# A minibinder against the UbiX family flavin prenyltransferase from Desulfovibrio

The binder covers a largely hydrophobic surface of this UbiX family flavin prenyltransferase: the exposed edge of a β-sheet, the adjoining sheet face and a neighbouring helix, with charged residues around the rim. The structures and binding effects described here are all computed, and none is a laboratory measurement.

Target sequence: MKRIIVGVSGASGMPLALCLLRHLAALPDVESHLILSPGAHAVLEAECGLAPSALHALADVSHDAACLGAAPASGSWQHDGMVVCPCSMSSLASIATGAGTNLLHRAADVTLKERRPLFLVPREIPLSRIHPRNTLWASEA

Starting binder, 83 residues: DNRIRITAFSEPDDDRPPLFIFEPDGEPSEEAVRVLVRHLMLAADGKVYRKKGKKHKREVTEEITTEELAERLESGELYIEDN

Computed backbone of the complex, before any changes:
Amino acid sequence: MKRIIVGVSGASGMPLALCLLRHLAALPDVESHLILSPGAHAVLEAECGLAPSALHALADVSHDAACLGAAPASGSWQHDGMVVCPCSMSSLASIATGAGTNLLHRAADVTLKERRPLFLVPREIPLSRIHPRNTLWASEA
Amino acid sequence: DNRIRITAFSEPDDDRPPLFIFEPDGEPSEEAVRVLVRHLMLAADGKVYRKKGKKHKREVTEEITTEELAERLESGELYIEDN
């Protein structure tokens, strides 16, 4: 049995998170552990028209991002790897600095500290990427 | 195009990189997710990383197609290249 933590943060790419959880659910001997950041709720609704329960239904176990006493926060709880998909730029910064305070960020810190595999799939939030031409114009101004 | 930029961060004396940054180019595809999952599961099993070259680099970045990465994962020959 492999324990895989799946972090879902508030960035574009919620169809990727659904696809990822479906793929893990199809694997024998995988137990998926979902942590859904608060910022992900609005993006999931905006992109997919879905409530958080749609992601929870695809995972074997779900952990509340506010619950810092949950198993993913402890190095003594053995897991085999973690993926954050999508990984928002704020979550990336929090993980890189160790400054994060929710369970998703804590689990990533534990994964790094314990030298377990950590995969990050960085994405931007949908509202900050309205149009590529608008983004280019802003950077040139 | 189905290209992916992969960055692996690793320490000396560790055959398994602890951190991967997985950046699909353009709109991400279901194939990219499938390849990510395979890479993740091989890493979780300790089979993904071999040191290549004379000198350890803490950070190595590759650009690769999803097809080429899938082929490497199927062969079981994964490595961090040292330039």

The binder's second strand pairs with the target's edge strand through backbone hydrogen bonds to L118 and L120. The binder's first helix lies alongside, running from target C19 and H23, across F119, to K2 and D80. Each variant is built on and compared with the template, the best design up to that point. Substitutions always refer to the binder.

## The C-terminal end of the helix

A44R replaces a small helix residue that rests against target D80. Its predicted effect on binding is a probable impairment. The arginine still touches D80 but forms no salt bridge with it. Nearby, binder L40 trades target V83 for I4 and P117, and binder M41 loses K2 and L27. The long side chain seems to disturb the seating of the helix without earning a charge pair in return, and the starting design remains the template.

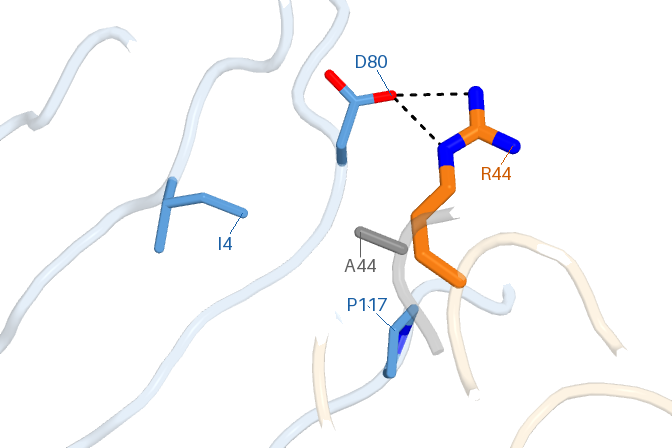
A44R near target I4, D80 and P117, with the old side chain in gray, the new one in orange and target residues in blue. Dashes in these pictures mark polar contacts in a single prediction; the text follows the consensus of the predictions, so the two can differ.

## The paired strand

F20W alters the middle of the binder's strand, where phenylalanine lies against target F119 and its backbone bonds to L118 and L120. As I read the prediction, this is a gain for binding. Tryptophan keeps the same partners, and binder D14 gives up its nonpolar contact with target R115. A broader ring may cover F119 better, though the contacts themselves do not explain the gain. W20 enters the template.

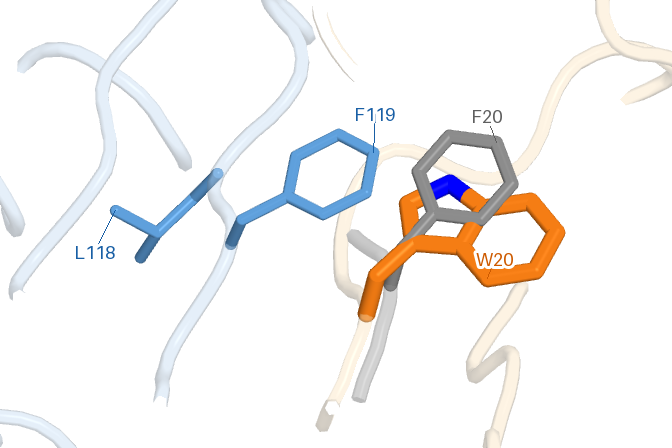
F20W beside target L118 and F119.

D14E/F22S/D45E changes the binder's salt bridges to target R115 (from D14) and K2 (from D45), along with F22, whose backbone bonds to L120. Once these substitutions are made, the binder is expected to grip far more loosely than the template does. The pose shifts, E14 and S22 have no lasting partner, and E45 only grazes K2. Binder P18 also loses its backbone bond to target L118. Serine may support the strand poorly, and the longer acids may misplace their charges, but the effects cannot be separated. The variant is dropped.

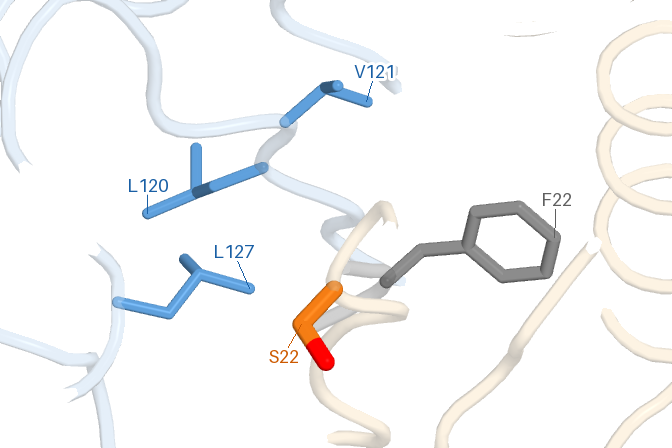
F22S with target L120, V121 and L127.

P18F/L19W/W20L rewrites consecutive strand positions. In the template, P18 touches target R115 and bonds to the L118 backbone, L19 nestles among L112, L118, L120 and W137, and W20 covers F119 while bonding to L118 and L120. Under these substitutions the modelled interface becomes much weaker. The new aromatics find contacts, F18 with target L112 and W19 with A96, but the pose moves and neither position 18 nor 20 bonds to L118 any longer. The added side-chain contact probably comes at the cost of strand pairing, and the template stays.

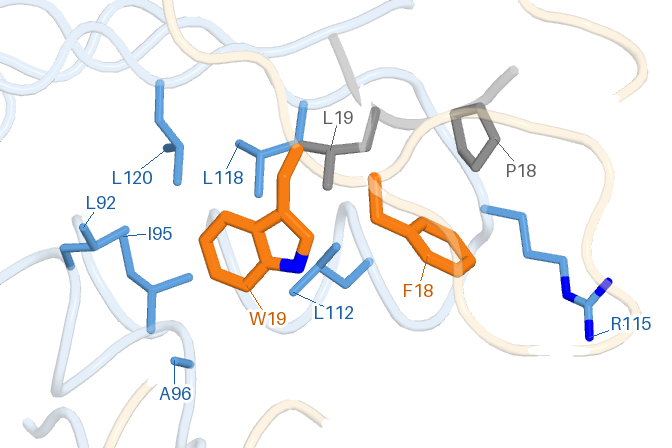
L19W and P18F among target A96, L112, R115, L118 and L120.

## The helix face

F22I/V33W/H39Y changes the strand residue bonded to target L120, the valine touching C19 and L20, and the histidine against F119. The variant is predicted to weaken affinity. I22 preserves the backbone bond, W33 spreads onto target L16 and H23, and binder E30 finds a salt bridge with target R22. However, Y39 and binder L36 both come away from F119. One reading is that the bulkier residues lift the helix off that ring, although no single substitution can be blamed. None is kept.

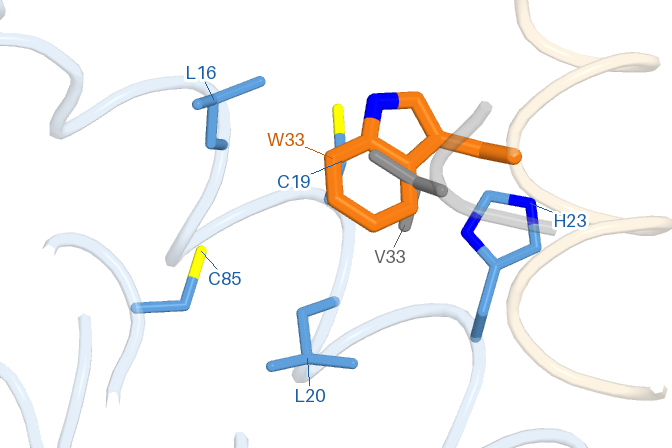
V33W against target L16, C19, L20 and H23.

G26Q/L40R/A44Y/E59Y replaces a loop glycine that brushes target R123, the leucine on V83 and F119, the alanine by D80, and a glutamate with no steady partner. The computed verdict is a probable impairment, and a large one. The variant cannot be placed on the target with confidence, so there are no new contacts to interpret. Putting a charge into the hydrophobic site of binder L40 is a plausible cause, as is crowding at position 44. The template is unchanged.

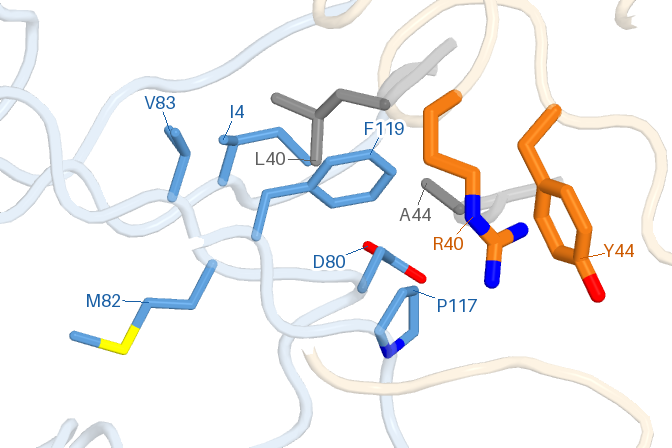
L40R and A44Y, laid onto the template's pose, near target I4, D80, V83, P117 and F119.

## Around target F119

W20F/H39M/E59R restores the original phenylalanine and replaces the histidine, both at positions touching target F119, and reverses a charge outside the interface. I read the predicted result as a gain for binding. F20 and M39 both contact F119, while R59 has no stable partner. Binder F22 now reaches target V121, and A44 reaches K2.

Flexible, nonpolar methionine may suit the F119 ring better than histidine does, though an indirect effect of R59 is possible. Since tryptophan was favored over phenylalanine on its own, the reversal is an unlikely source of the gain. This variant becomes the template.

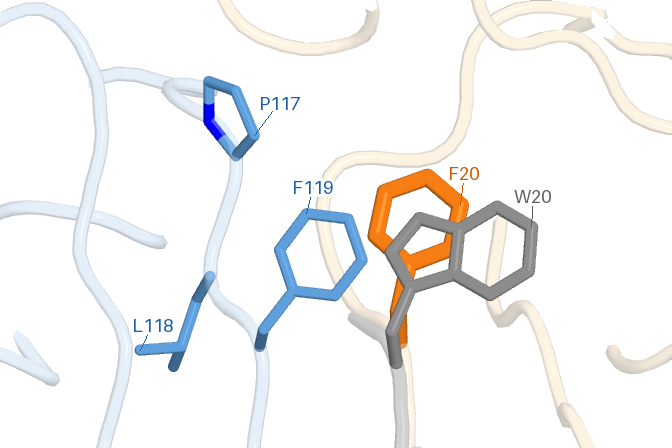
W20F next to target P117, L118 and F119.

F20E puts an acid in place of the ring that meets target F119 at the centre of the strand pairing. With it, the binder is predicted to hold the target much more loosely than the template does. The backbone bonds to L118 and L120 survive, as does contact with F119, but binder P18 loses target R115, L19 loses L112, and A44 loses K2. A carboxylate is costly to strip of water, and this nonpolar site probably offers no compensation. Backbone pairing alone appears insufficient, and F20 stays.

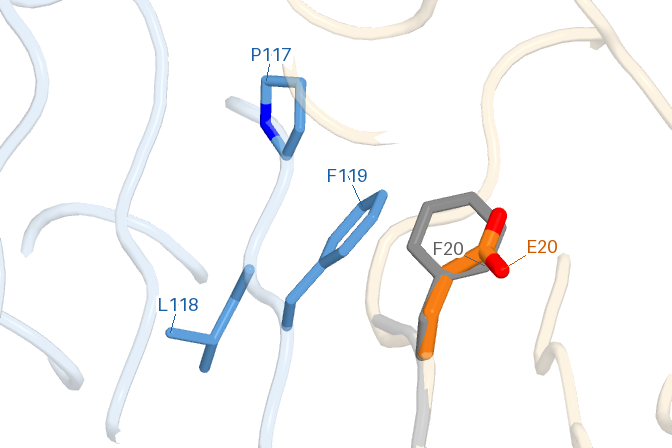
F20E alongside target P117, L118 and F119.

R16N/F22M/A44V changes a loop arginine that skims target R115, the phenylalanine touching V121 and bonded to L120, and the alanine against K2 and D80. The modelled interface becomes neither stronger nor weaker. N16 has no steady partner, and V44 keeps the alanine's contacts. M22 retains the backbone bond and exchanges V121 for F119, which binder L36 now leaves. These modest changes appear to be tolerated, or to cancel out, and they are not carried forward.

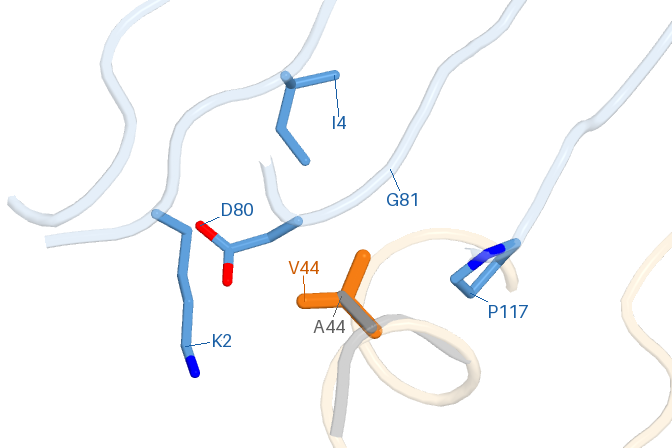
A44V near target K2, I4, D80 and P117.

## The strand's leucine and the start of the helix

D1G/L19R/M39F/G53S alters the leucine lying among target L112, L118 and L120, the methionine on F119, and two loop residues away from the target. The prediction is that it lowers affinity. F39 still meets F119, G1 and S53 stay out of the interface, and R19 keeps only L112. A charged group beside the target's leucines is the likeliest liability, though the variant does not isolate it. The template stands.

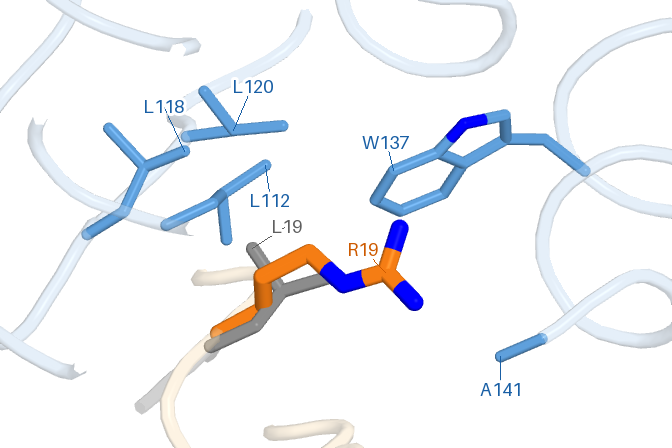
L19R with target L112, L118, L120 and W137.

E30D shortens an acid near the start of the helix, where it touches target C19. In the prediction it is a probable wash. Aspartate keeps C19 and adds a hydrogen bond to target H23, while binder V33 gains H23 and L19 gains W137. An exposed hydrogen bond competes with water, which may be why this one adds no evident benefit. E30 remains in the template.

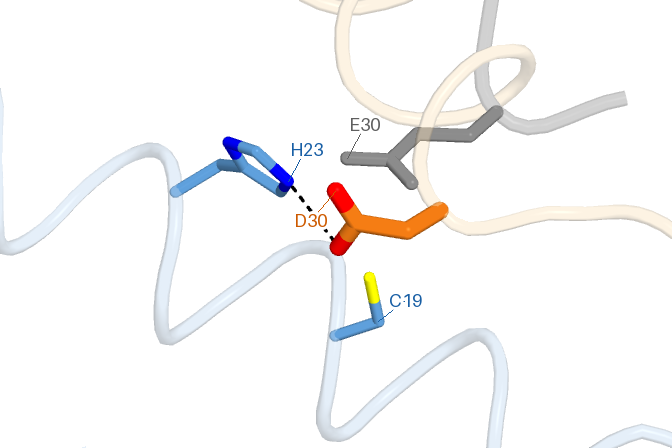
E30D beside target C19 and H23.

L19Y/P28G/E30L/M39L changes the leucine on target L112, L118 and L120, the proline on L16 and R123, the glutamate on C19 and the methionine on F119. To my eye the computed result is a loss for binding. L30 extends to target P15 and L16, and L39 holds F119, but Y19 loses L120 and G28 makes no lasting contact. Glycine may loosen the loop leading into the helix, and tyrosine may fit the leucine cluster poorly. The variant is set aside.

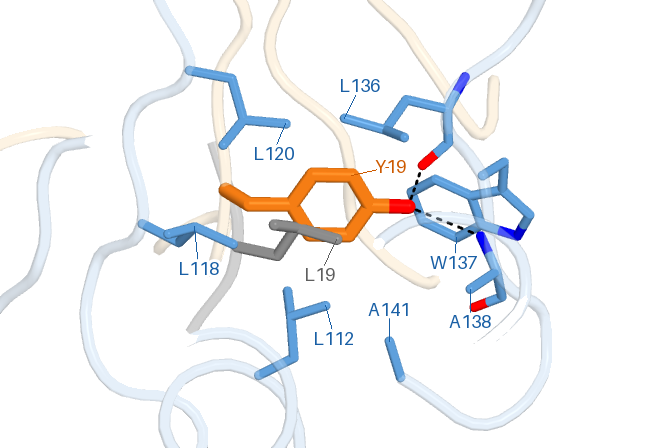
L19Y among target L112, L118, L120 and W137.

## The rim at target R115 and H23

N2Q/P18R/E30D/R34A replaces an asparagine outside the interface, the proline that touches target R115 and bonds to L118, the glutamate on C19 and the arginine against H23. Once these are made, the binder is expected to grip more tightly than the template does. R18 keeps the proline's contacts and adds a hydrogen bond to the R115 backbone, and binder D13 forms a salt bridge with R115. D30 bonds to target H23, and although A34 hardly reaches that histidine, binder V33 and V37 both touch it. Q2 has no partner, and binder M41 loses target V30.

Arginine can donate hydrogen bonds where proline cannot, and trimming R34 may let the helix settle around H23. E30D alone was neutral, so the gain presumably needs at least one of the others. All four enter the template.

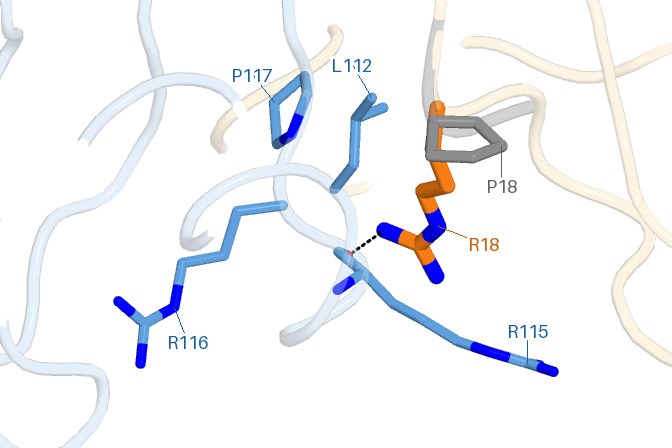
P18R near target L112, R115, R116 and P117.

## The sheet face and its edge

E23D/E27R/A43L/A44M changes the glutamate on target P122, the glutamate paired with R123, the alanine on P117 and F119, and the alanine on K2 and D80. Under this set the predicted interface becomes weaker. D23 and L43 keep their partners and M44 adds target I4, but binder M41 loses I4. R27 forfeits the salt bridge to R123, and the one between binder D13 and target R115 also disappears. Charge reversal and crowding at the helix end could each contribute, and the variant is dropped.

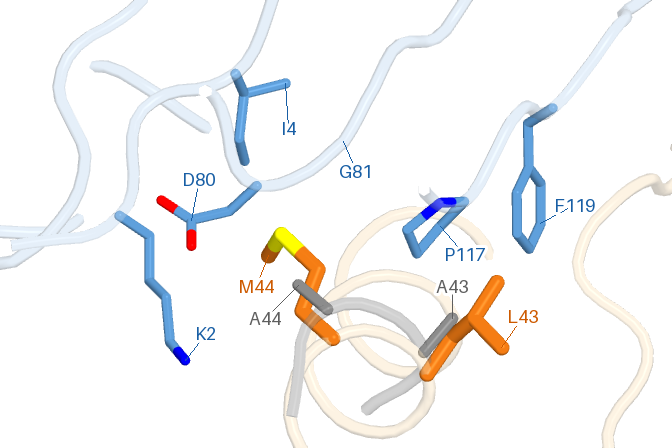
A44M and A43L facing target K2, I4, D80, P117 and F119.

L40I swaps the leucine on target V83 and F119 for its isomer. This is predicted to leave affinity about as it is. Isoleucine keeps both partners and adds I4, while binder V37 gains target L24 and M41 gains K2 and V30. The site seems to accept either aliphatic shape, and the extra contacts bring no clear advantage. L40 stays.

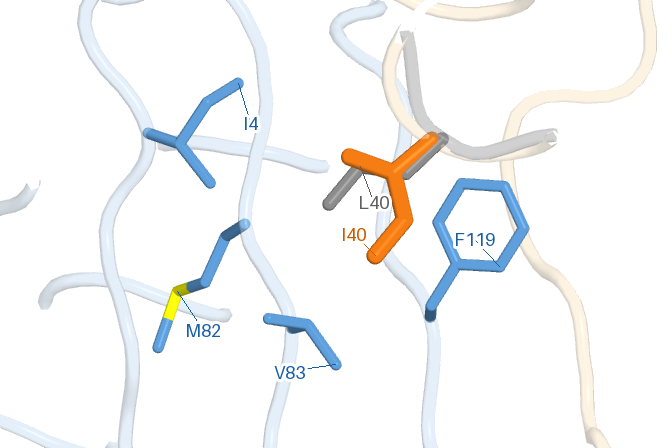
L40I against target I4, M82, V83 and F119.

L19I makes the same exchange at the strand leucine touching target L112, L118 and L120. The computed effect is a probable wash. I19 retains only L112, just as arginine did in a variant predicted to bind less well. That suggests nonpolar character matters more here than contact with every leucine. L19 is retained.

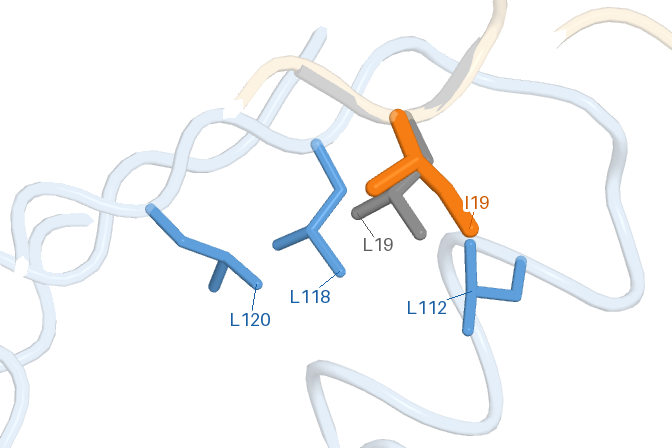
L19I with target L112, L118 and L120.

## The resulting design

The best design overall is the template established by N2Q/P18R/E30D/R34A, which also carries H39M/E59R. It is predicted to bind far better than the starting design, and its interface is modelled with confidence.

Final binder: DQRIRITAFSEPDDDRPRLFIFEPDGEPSDEAVAVLVRMLMLAADGKVYRKKGKKHKRRVTEEITTEELAERLESGELYIEDN

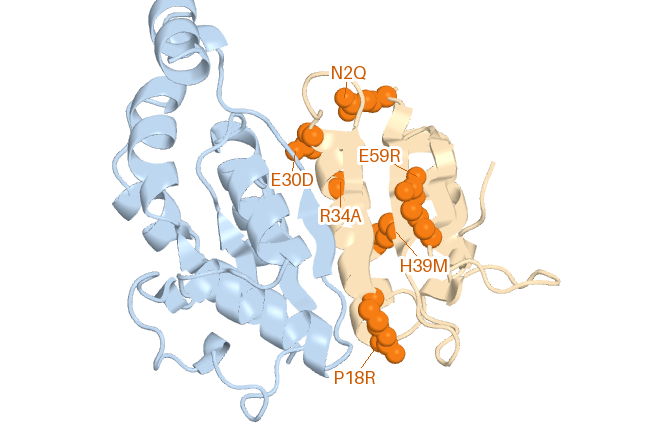
The whole final complex, with the target in pale blue, the binder in pale orange and the side chains that differ from the start as orange spheres.

## What this target wants

The predictions favor a binder strand, at positions 18 to 22, that stays paired with target L118 and L120. Position 20 does best with an aromatic ring against target F119, position 19 with leucine or isoleucine, and position 22 with a sizeable nonpolar residue.

On the helix, they favor hydrophobic coverage of target F119 and V83 by L36, M39 and leucine or isoleucine at 40. Small residues suit positions 43 and 44, and V33 fits against the target's helix. At the rim, the favored design directs binder D13 and R18 to target R115, E27 to R123, D30 to H23 and D45 to K2, though these pairings are mostly untested in isolation.

The clearest things to avoid are an acid at position 20 and arginine at 44. Combined variants also argue against charges at 19 or 40, bulky aromatics at 19 or 33, serine at 22, glycine at 28 and a positive charge facing target R123. Added contacts often bring no predicted gain, so the strand pairing and the coverage of F119 take priority.